Biochemist: The target is ribonuclease VapC from Chloroflexota, with this sequence: MPNGTPQILVDASYLVALGYPRDRNHEKAKAFTATHETGLLIPDVVLVEAIYNLQRLGGTAAMVRFSNLLAAQTPQFVALSVVDFARAVALMDRYRDAELDFVDCCLTALAERLNITHICTFDRRDFAMIRPLHAEYFDLLP

The starting antibody Fv, numbered sequentially along each chain, is: VH: EVQLQQSGAELVKPGASVKLSCTASGFTITRVQIHWVKQRPEQGLEWIGRIITADGDTKYDPKFQGKATITADTSSNSAYLQLSSLTSEDTAVYYCSRIQELIGRSYWGQGTLVTVSA VL: DIQMTQSPSSLSASLGGKVTITCKASQDVDLVLAWYQHKPGKGPRLLIHYSSLLVPGIPSRFSGSGSGRDYSFSISNLEPEDIATYYCLQNYGELTFGGGTKLEIK

Modelled complex:
Amino acid sequence: MPNGTPQILVDASYLVALGYPRDRNHEKAKAFTATHETGLLIPDVVLVEAIYNLQRLGGTAAMVRFSNLLAAQTPQFVALSVVDFARAVALMDRYRDAELDFVDCCLTALAERLNITHICTFDRRDFAMIRPLHAEYFDLLP
Amino acid sequence: EVQLQQSGAELVKPGASVKLSCTASGFTITRVQIHWVKQRPEQGLEWIGRIITADGDTKYDPKFQGKATITADTSSNSAYLQLSSLTSEDTAVYYCSRIQELIGRSYWGQGTLVTVSA
Amino acid sequence: DIQMTQSPSSLSASLGGKVTITCKASQDVDLVLAWYQHKPGKGPRLLIHYSSLLVPGIPSRFSGSGSGRDYSFSISNLEPEDIATYYCLQNYGELTFGGGTKLEIK
């Protein structure tokens, strides 16, 4: 029996698409999650950004709905370590001309440490420019 | 497509044990919750318990403590419900289920009839 | 443990009519409550999740509402295929079903 669904890190744009019905990618995010949910890993820094954005887009009701539905699932969270933070700082400096945000750099650092090459994102431009240490480029999904 | 396929009907004697299976296709069972639910005639649906397959953690409704044992085997992509010390009260249809709350979907096996008869 | 009290246990209604079923939880379940249709020989079918969100493919004549401990479910414009038993299910904690409501159509 083949072991496991491939591990996929998600960014905030993907989570916002899931949690906000008026997001243009809402249906696409739901369809992908239906068959790939068990492989999704949610970095803690990404979760914070996603929930902040959901509150801005749909108020407390949107934030609470997403949080309740996620908590009812058995989500896989992954925590940022001090080593990941140090690597993210280096990435922010390396890509300073592109002005990549802190959370994208944290996600890249986590991907390098966990040896993950698949990213769920709707911000393809940001991740397309990144050349991580463990692979030539990220495989962007969906 | 995501499916849960359950084992066939069982006819068993009081006092015996039975083990029911639930095999997933369209996803791997490695990091999910699988629930087991009982349906007796003229009674409602009853939650028996669930397993979190990532670490094997189980919880049971108190009514099924000591009666039911839920396990999973990732190599066969299956979850199991074992019922022990069977009585006529265990005659029921048993369902396995996976619920995706975040996207508003749920998946149920077709059900397995267990008949306990002397 | 969260207890769900569903009312009524049975209903009889006319085609084209409307019925309403209620569930009361023993504690707040924060909208993490679903409504299921169950017919003999088939697995339960999810109709509504998160109290009021209609599942894709389910007709809009099914609806749900409520918050906290008190939830309701309605079927309007009743059709013969709506003959079934209906259950609420909370997943705020470990799953708990309501007692069910058998719907008959005259």

Structural biologist: Every structure here, and every gain, loss or lack of change, is a computed estimate rather than a measurement.

Biochemist: What comes of changing heavy arginine 31 to asparagine, in CDR-H1?

Structural biologist: The swap is predicted to be beneficial, and this variant becomes the current lead. Like arginine, asparagine touches and hydrogen-bonds to target Gln76, but it also rests against target Thr38. A short, neutral amide may fit better between these polar residues, although some hydrogen bonds elsewhere are lost.

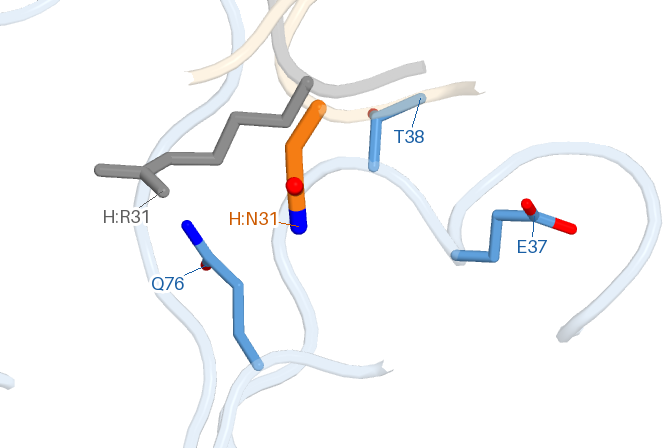
Heavy arginine 31 to asparagine near target Glu37, Thr38 and Gln76, with the old side chain gray, the new one orange and target residues blue. These views use one predicted model apiece and draw its polar contacts as dashes; the text follows the consensus of the predictions, so the two can differ.

Biochemist: And next door, heavy threonine 30 to lysine?

Structural biologist: That is predicted to be neutral, so threonine stays. Its hydrogen bond to the backbone of target Asn3 disappears, and lysine only grazes target Thr38. That bond appears dispensable.

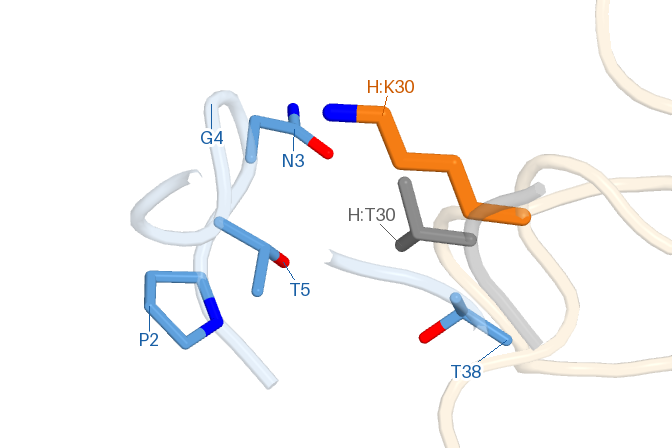
Heavy threonine 30 to lysine, with target Asn3, Thr5 and Thr38.

Biochemist: What about heavy valine 32 to leucine together with light aspartate 30 to arginine?

Structural biologist: The pair comes out ahead in the prediction, and both swaps enter the current lead. Leucine keeps valine's contact with target Thr38, using a larger hydrophobic side chain. In CDR-L1, arginine retains the backbone hydrogen bond to target Asn68 but loses the one from aspartate's side chain, while light Tyr50 regains a bond to Asn68. Neither swap can be credited alone.

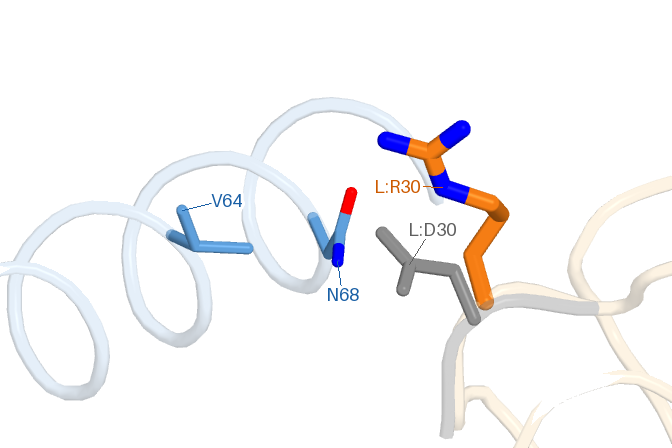
Light aspartate 30 to arginine, with target Val64 and Asn68.

Biochemist: In CDR-H3, how does heavy leucine 102 to glycine fare?

Structural biologist: It is predicted to be severely deleterious, and leucine is retained. Leucine lies against target Phe66, and its backbone hydrogen-bonds to target Gln73. With glycine, no reliable binding arrangement emerges. Removing the side chain probably takes away a hydrophobic anchor and may loosen the loop.

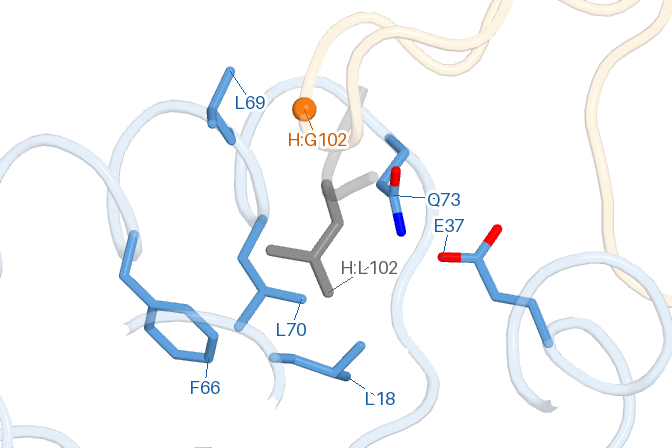
Heavy leucine 102 to glycine, laid onto the earlier design's pose, with target Leu18, Phe66, Leu69, Leu70 and Gln73.

Biochemist: Suppose we combine heavy glutamine 33 to lysine with light valine 32 to leucine?

Structural biologist: Together they are predicted to be neutral, and neither is kept. Glutamine's contact with target Thr74 gives way to lysine contacts with target Glu37 and the backbone of target Gln73. Light Leu32 sits against target Asn68, Leu69 and Ala72, where valine only brushes Asn68 and Ala72. However, the antibody shifts and heavy Asn31 loses contacts with target Thr74 and Gln76, so gains and losses may cancel.

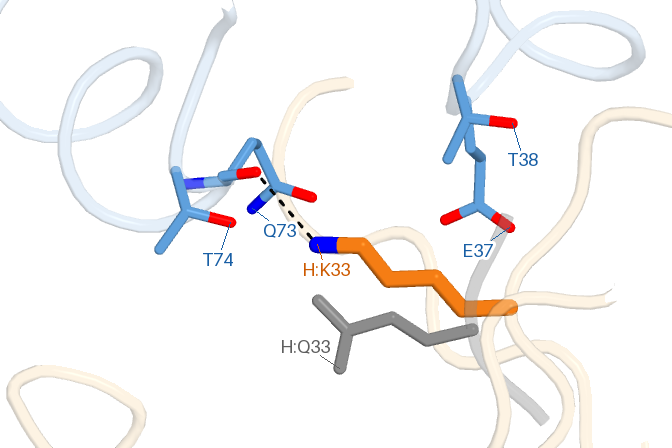
Heavy glutamine 33 to lysine, with the old binder laid onto the new pose near target Glu37, Gln73 and Thr74.

Biochemist: What does heavy alanine 54 to tyrosine do in CDR-H2?

Structural biologist: It is predicted to be harmless but no improvement, so the current lead stands. Alanine has no consistent target contact, and tyrosine merely skims target Gln76. The position seems too peripheral for a ring to add much.

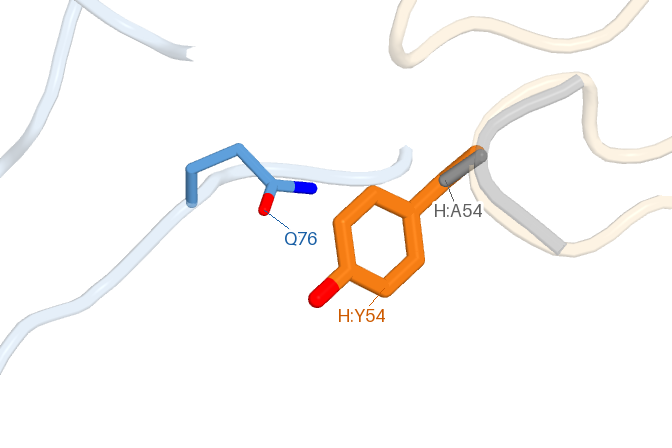
Heavy alanine 54 to tyrosine, with target Gln76.

Biochemist: And heavy glutamine 33 to tyrosine?

Structural biologist: It comes out level in the prediction, and glutamine remains. The ring keeps the contact with target Thr74 and extends to target Gln73, while heavy Asn31 gains a hydrogen bond to Thr74. This target loop apparently accommodates an aromatic without rewarding it.

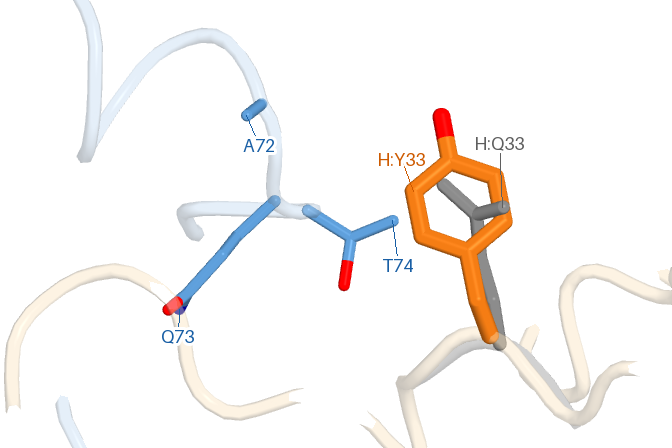
Heavy glutamine 33 to tyrosine, with target Ala72, Gln73 and Thr74.

Biochemist: How about light asparagine 91 to leucine, in CDR-L3?

Structural biologist: That variant is far inferior by the score and is dropped. Either residue makes only glancing contact with target Ala72. Heavy Leu102 gains hydrophobic contacts, and heavy Thr28 loses its hydrogen bond to target Thr38, which hardly explains so large a fall. Asparagine might support the antibody's own loop structure.

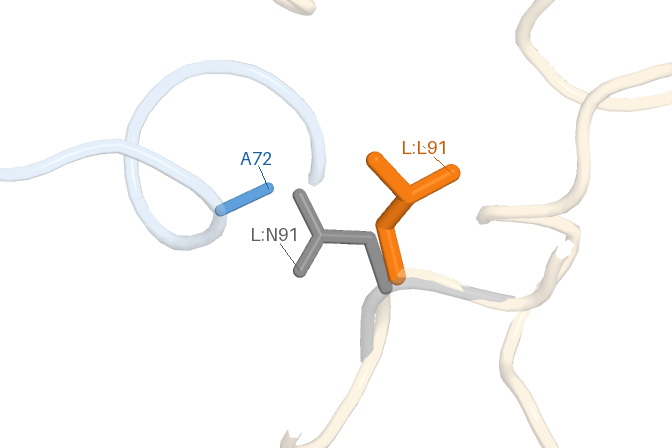
Light asparagine 91 to leucine, with target Ala72.

Biochemist: What happens with heavy arginine 105 to leucine?

Structural biologist: The swap is predicted to be very harmful, so arginine stays. This CDR-H3 residue leans against Ala34 on a target helix, and with leucine the complex cannot be placed confidently. So modest a contact is an incomplete explanation; arginine's length or charge may also help organize the loop.

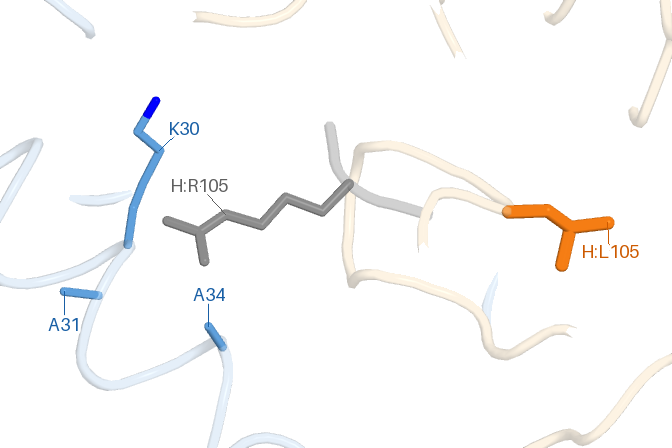
Heavy arginine 105 to leucine, laid onto the earlier design's pose, with target Lys30, Ala31 and Ala34.

Biochemist: And heavy leucine 32 to phenylalanine?

Structural biologist: It comes out behind in the prediction, and leucine is kept. Leucine rests on target Thr38, whereas phenylalanine spreads along the target from Ala34 to Glu37 and hydrogen-bonds to Thr38 through its backbone. Meanwhile, heavy Thr28 loses its bond to Thr38, and heavy Asn31 loses contacts with target Thr74 and Gln76. The ring seems to win its surface by displacing the rest of CDR-H1.

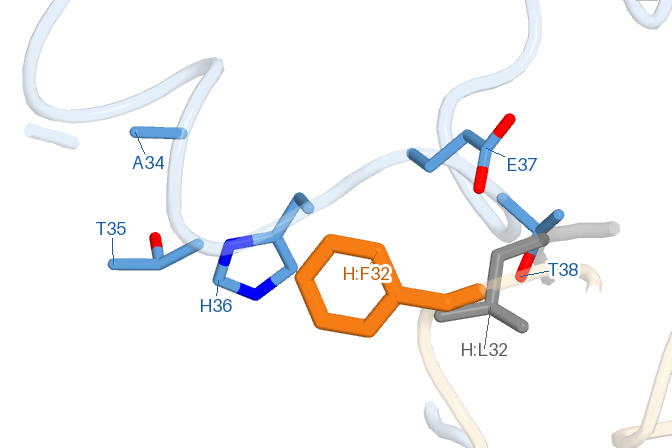
Heavy leucine 32 to phenylalanine, with the old binder laid onto the new pose near target Ala34, Thr35, His36, Glu37 and Thr38.

Biochemist: What of heavy leucine 102 to methionine plus heavy isoleucine 103 to arginine?

Structural biologist: The combination is predicted to be strongly deleterious and is discarded. In the current lead, Leu102 meets target Phe66, and Ile103 lies along target Lys30, Thr33 and Ala34. The variant has no dependable pose. Methionine is more flexible than leucine, and arginine could bring positive charge near Lys30, so either or both might be responsible.

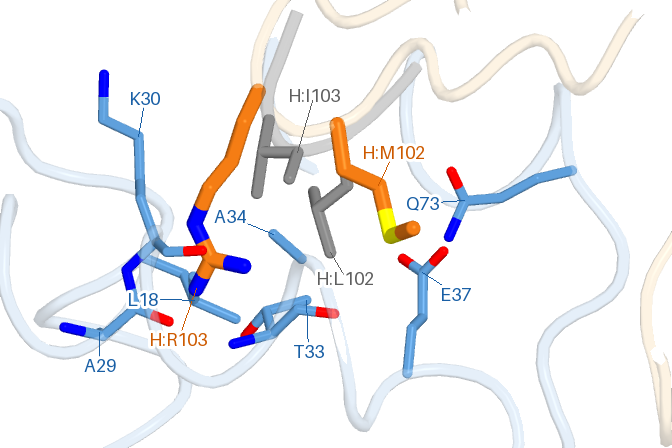
Heavy leucine 102 to methionine and isoleucine 103 to arginine, laid onto the earlier design's pose, with target Leu18, Lys30, Thr33 and Ala34.

Biochemist: In CDR-L2, what follows from light leucine 53 to glutamate?

Structural biologist: This variant is superior by the score and takes over as the current lead. Leucine scarcely reaches target Arg65, but glutamate forms a salt bridge with it. Light His49, in the framework, also gains contact with target Leu69. Pairing opposite charges is the likely source of the gain.

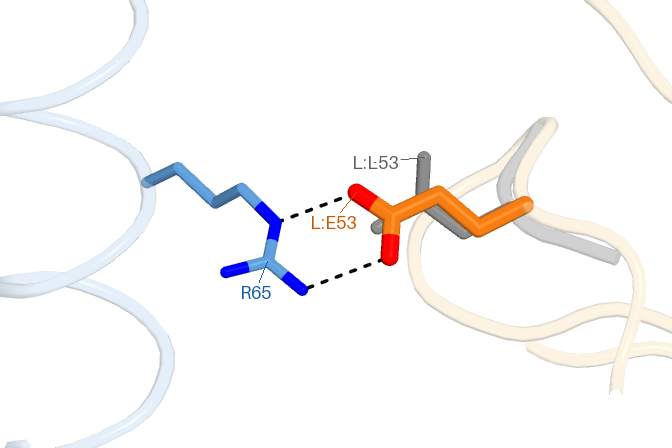
Light leucine 53 to glutamate, with target Arg65.

Biochemist: Then what about light arginine 30 to asparagine with light glutamate 53 to arginine?

Structural biologist: That pair falls far behind in the prediction, and neither swap is adopted. The current lead has a backbone hydrogen bond from light Arg30 to target Asn68, plus the salt bridge to target Arg65, whereas the variant yields no trustworthy arrangement. Repulsion between light Arg53 and Arg65 is plausible, though the asparagine may contribute too.

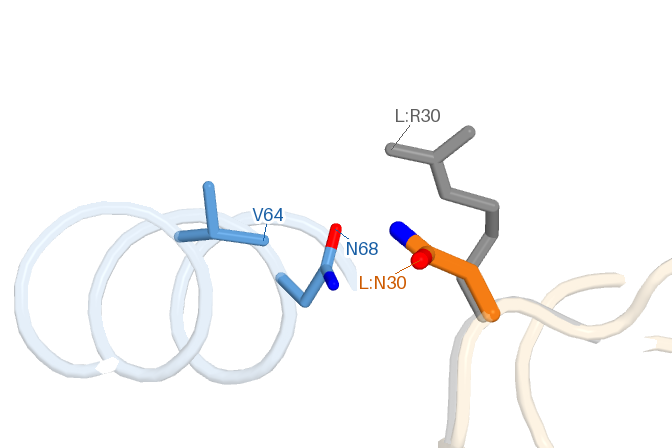
Light arginine 30 to asparagine, laid onto the earlier design's pose, with target Val64 and Asn68.

Biochemist: How does heavy leucine 32 to glutamine do alongside light tyrosine 50 to aspartate?

Structural biologist: The result is predicted to be highly harmful, leaving the current lead unchanged. Tyrosine lies against target Arg65 and Leu69 and hydrogen-bonds to target Asn68; aspartate offers only a salt bridge to Arg65. Glutamine gives up leucine's contact with target Thr38 for faint ones with target Glu37 and Thr74. The antibody shifts, and heavy Thr28 and Asn31 also lose Thr38. A new charge pair apparently cannot offset these combined losses.

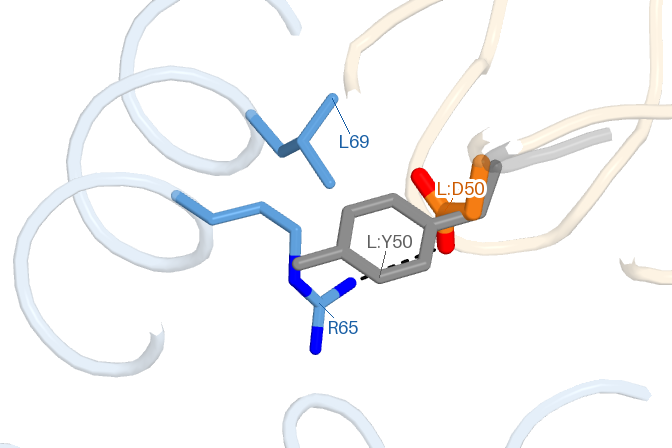
Light tyrosine 50 to aspartate, with the old binder laid onto the new pose near target Arg65 and Leu69.

Biochemist: And heavy phenylalanine 27 to methionine with light tyrosine 50 to alanine?

Structural biologist: This variant is much inferior by the score and is set aside. Alanine still touches target Leu69, but lacks tyrosine's contacts with target Arg65 and Asn68. In CDR-H1, methionine loses phenylalanine's slight contact with target Thr35, and heavy Thr28 and Asn31 again let go of target Thr38. Light Tyr50 looks important, but neither of its replacements comes without a heavy-chain swap.

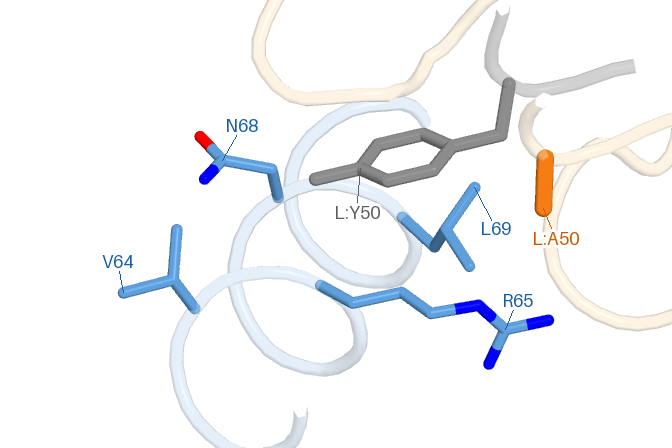
Light tyrosine 50 to alanine, with target Val64, Arg65, Asn68 and Leu69.

Biochemist: With light Glu53 now present, what does heavy glutamine 33 to tyrosine do?

Structural biologist: Again it is predicted to be neutral, and glutamine stays. Tyrosine adds target Gln73 to the existing contact with target Thr74. Heavy Asn31 trades interactions with target Thr38 and Gln76 for hydrogen bonds to Thr74, seemingly an even exchange.

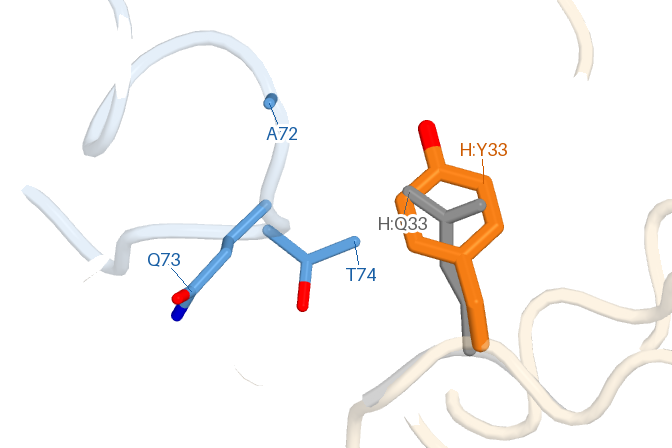
Heavy glutamine 33 to tyrosine in the updated lead, with target Ala72, Gln73 and Thr74.

Biochemist: And heavy alanine 54 to tyrosine in this background?

Structural biologist: It comes out neither ahead nor behind in the prediction, so alanine remains. Where alanine has no stable partner, tyrosine now brushes target Met1. Its faint contact differs between backgrounds, suggesting the ring has no defined site to occupy.

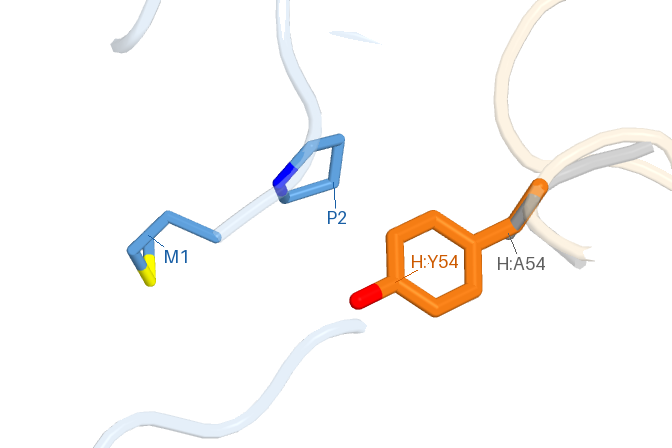
Heavy alanine 54 to tyrosine in the updated lead, with target Met1 and Pro2.

Biochemist: Which design is best overall?

Structural biologist: The one carrying heavy arginine 31 to asparagine, heavy valine 32 to leucine, light aspartate 30 to arginine and light leucine 53 to glutamate. It comes out far ahead of the start in the prediction, with a confidently modelled interface. Its sequence is: VH: EVQLQQSGAELVKPGASVKLSCTASGFTITNLQIHWVKQRPEQGLEWIGRIITADGDTKYDPKFQGKATITADTSSNSAYLQLSSLTSEDTAVYYCSRIQELIGRSYWGQGTLVTVSA VL: DIQMTQSPSSLSASLGGKVTITCKASQDVRLVLAWYQHKPGKGPRLLIHYSSELVPGIPSRFSGSGSGRDYSFSISNLEPEDIATYYCLQNYGELTFGGGTKLEIK

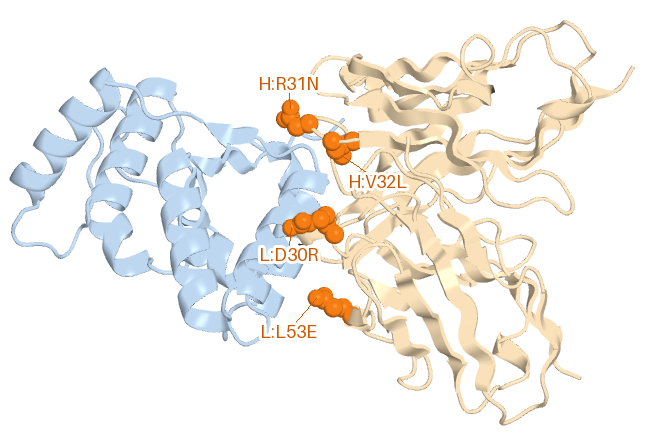
The whole final complex, with the target pale blue, the binder pale orange and side chains that differ from the start as orange spheres.

Biochemist: So what does this target want from a binder?

Structural biologist: The predictions favor hydrophobic side chains in CDR-H3, with heavy Leu102 against target Phe66 and heavy Ile103 along target Lys30, Thr33 and Ala34. Polar contacts surround them: heavy Arg98 and Gln100 engage target Glu37, and heavy Glu101 meets target Leu69, Ala72 and Gln73. In CDR-H1, they favor a compact amide at heavy 31 between target Thr38 and Gln76, and an aliphatic residue at heavy 32. On the light chain, they favor an acid at 53 facing target Arg65, and probably tyrosine at 50 across target Arg65, Asn68 and Leu69.

They disfavor glycine at heavy 102, phenylalanine at heavy 32, leucine at heavy 105 or light 91, and probably positive charge at light 53. Extra bulk at heavy 33 or 54 is tolerated without predicted benefit. Above all, avoid adding contacts at the cost of dislodging CDR-H1 or stripping the hydrophobic side chains from CDR-H3.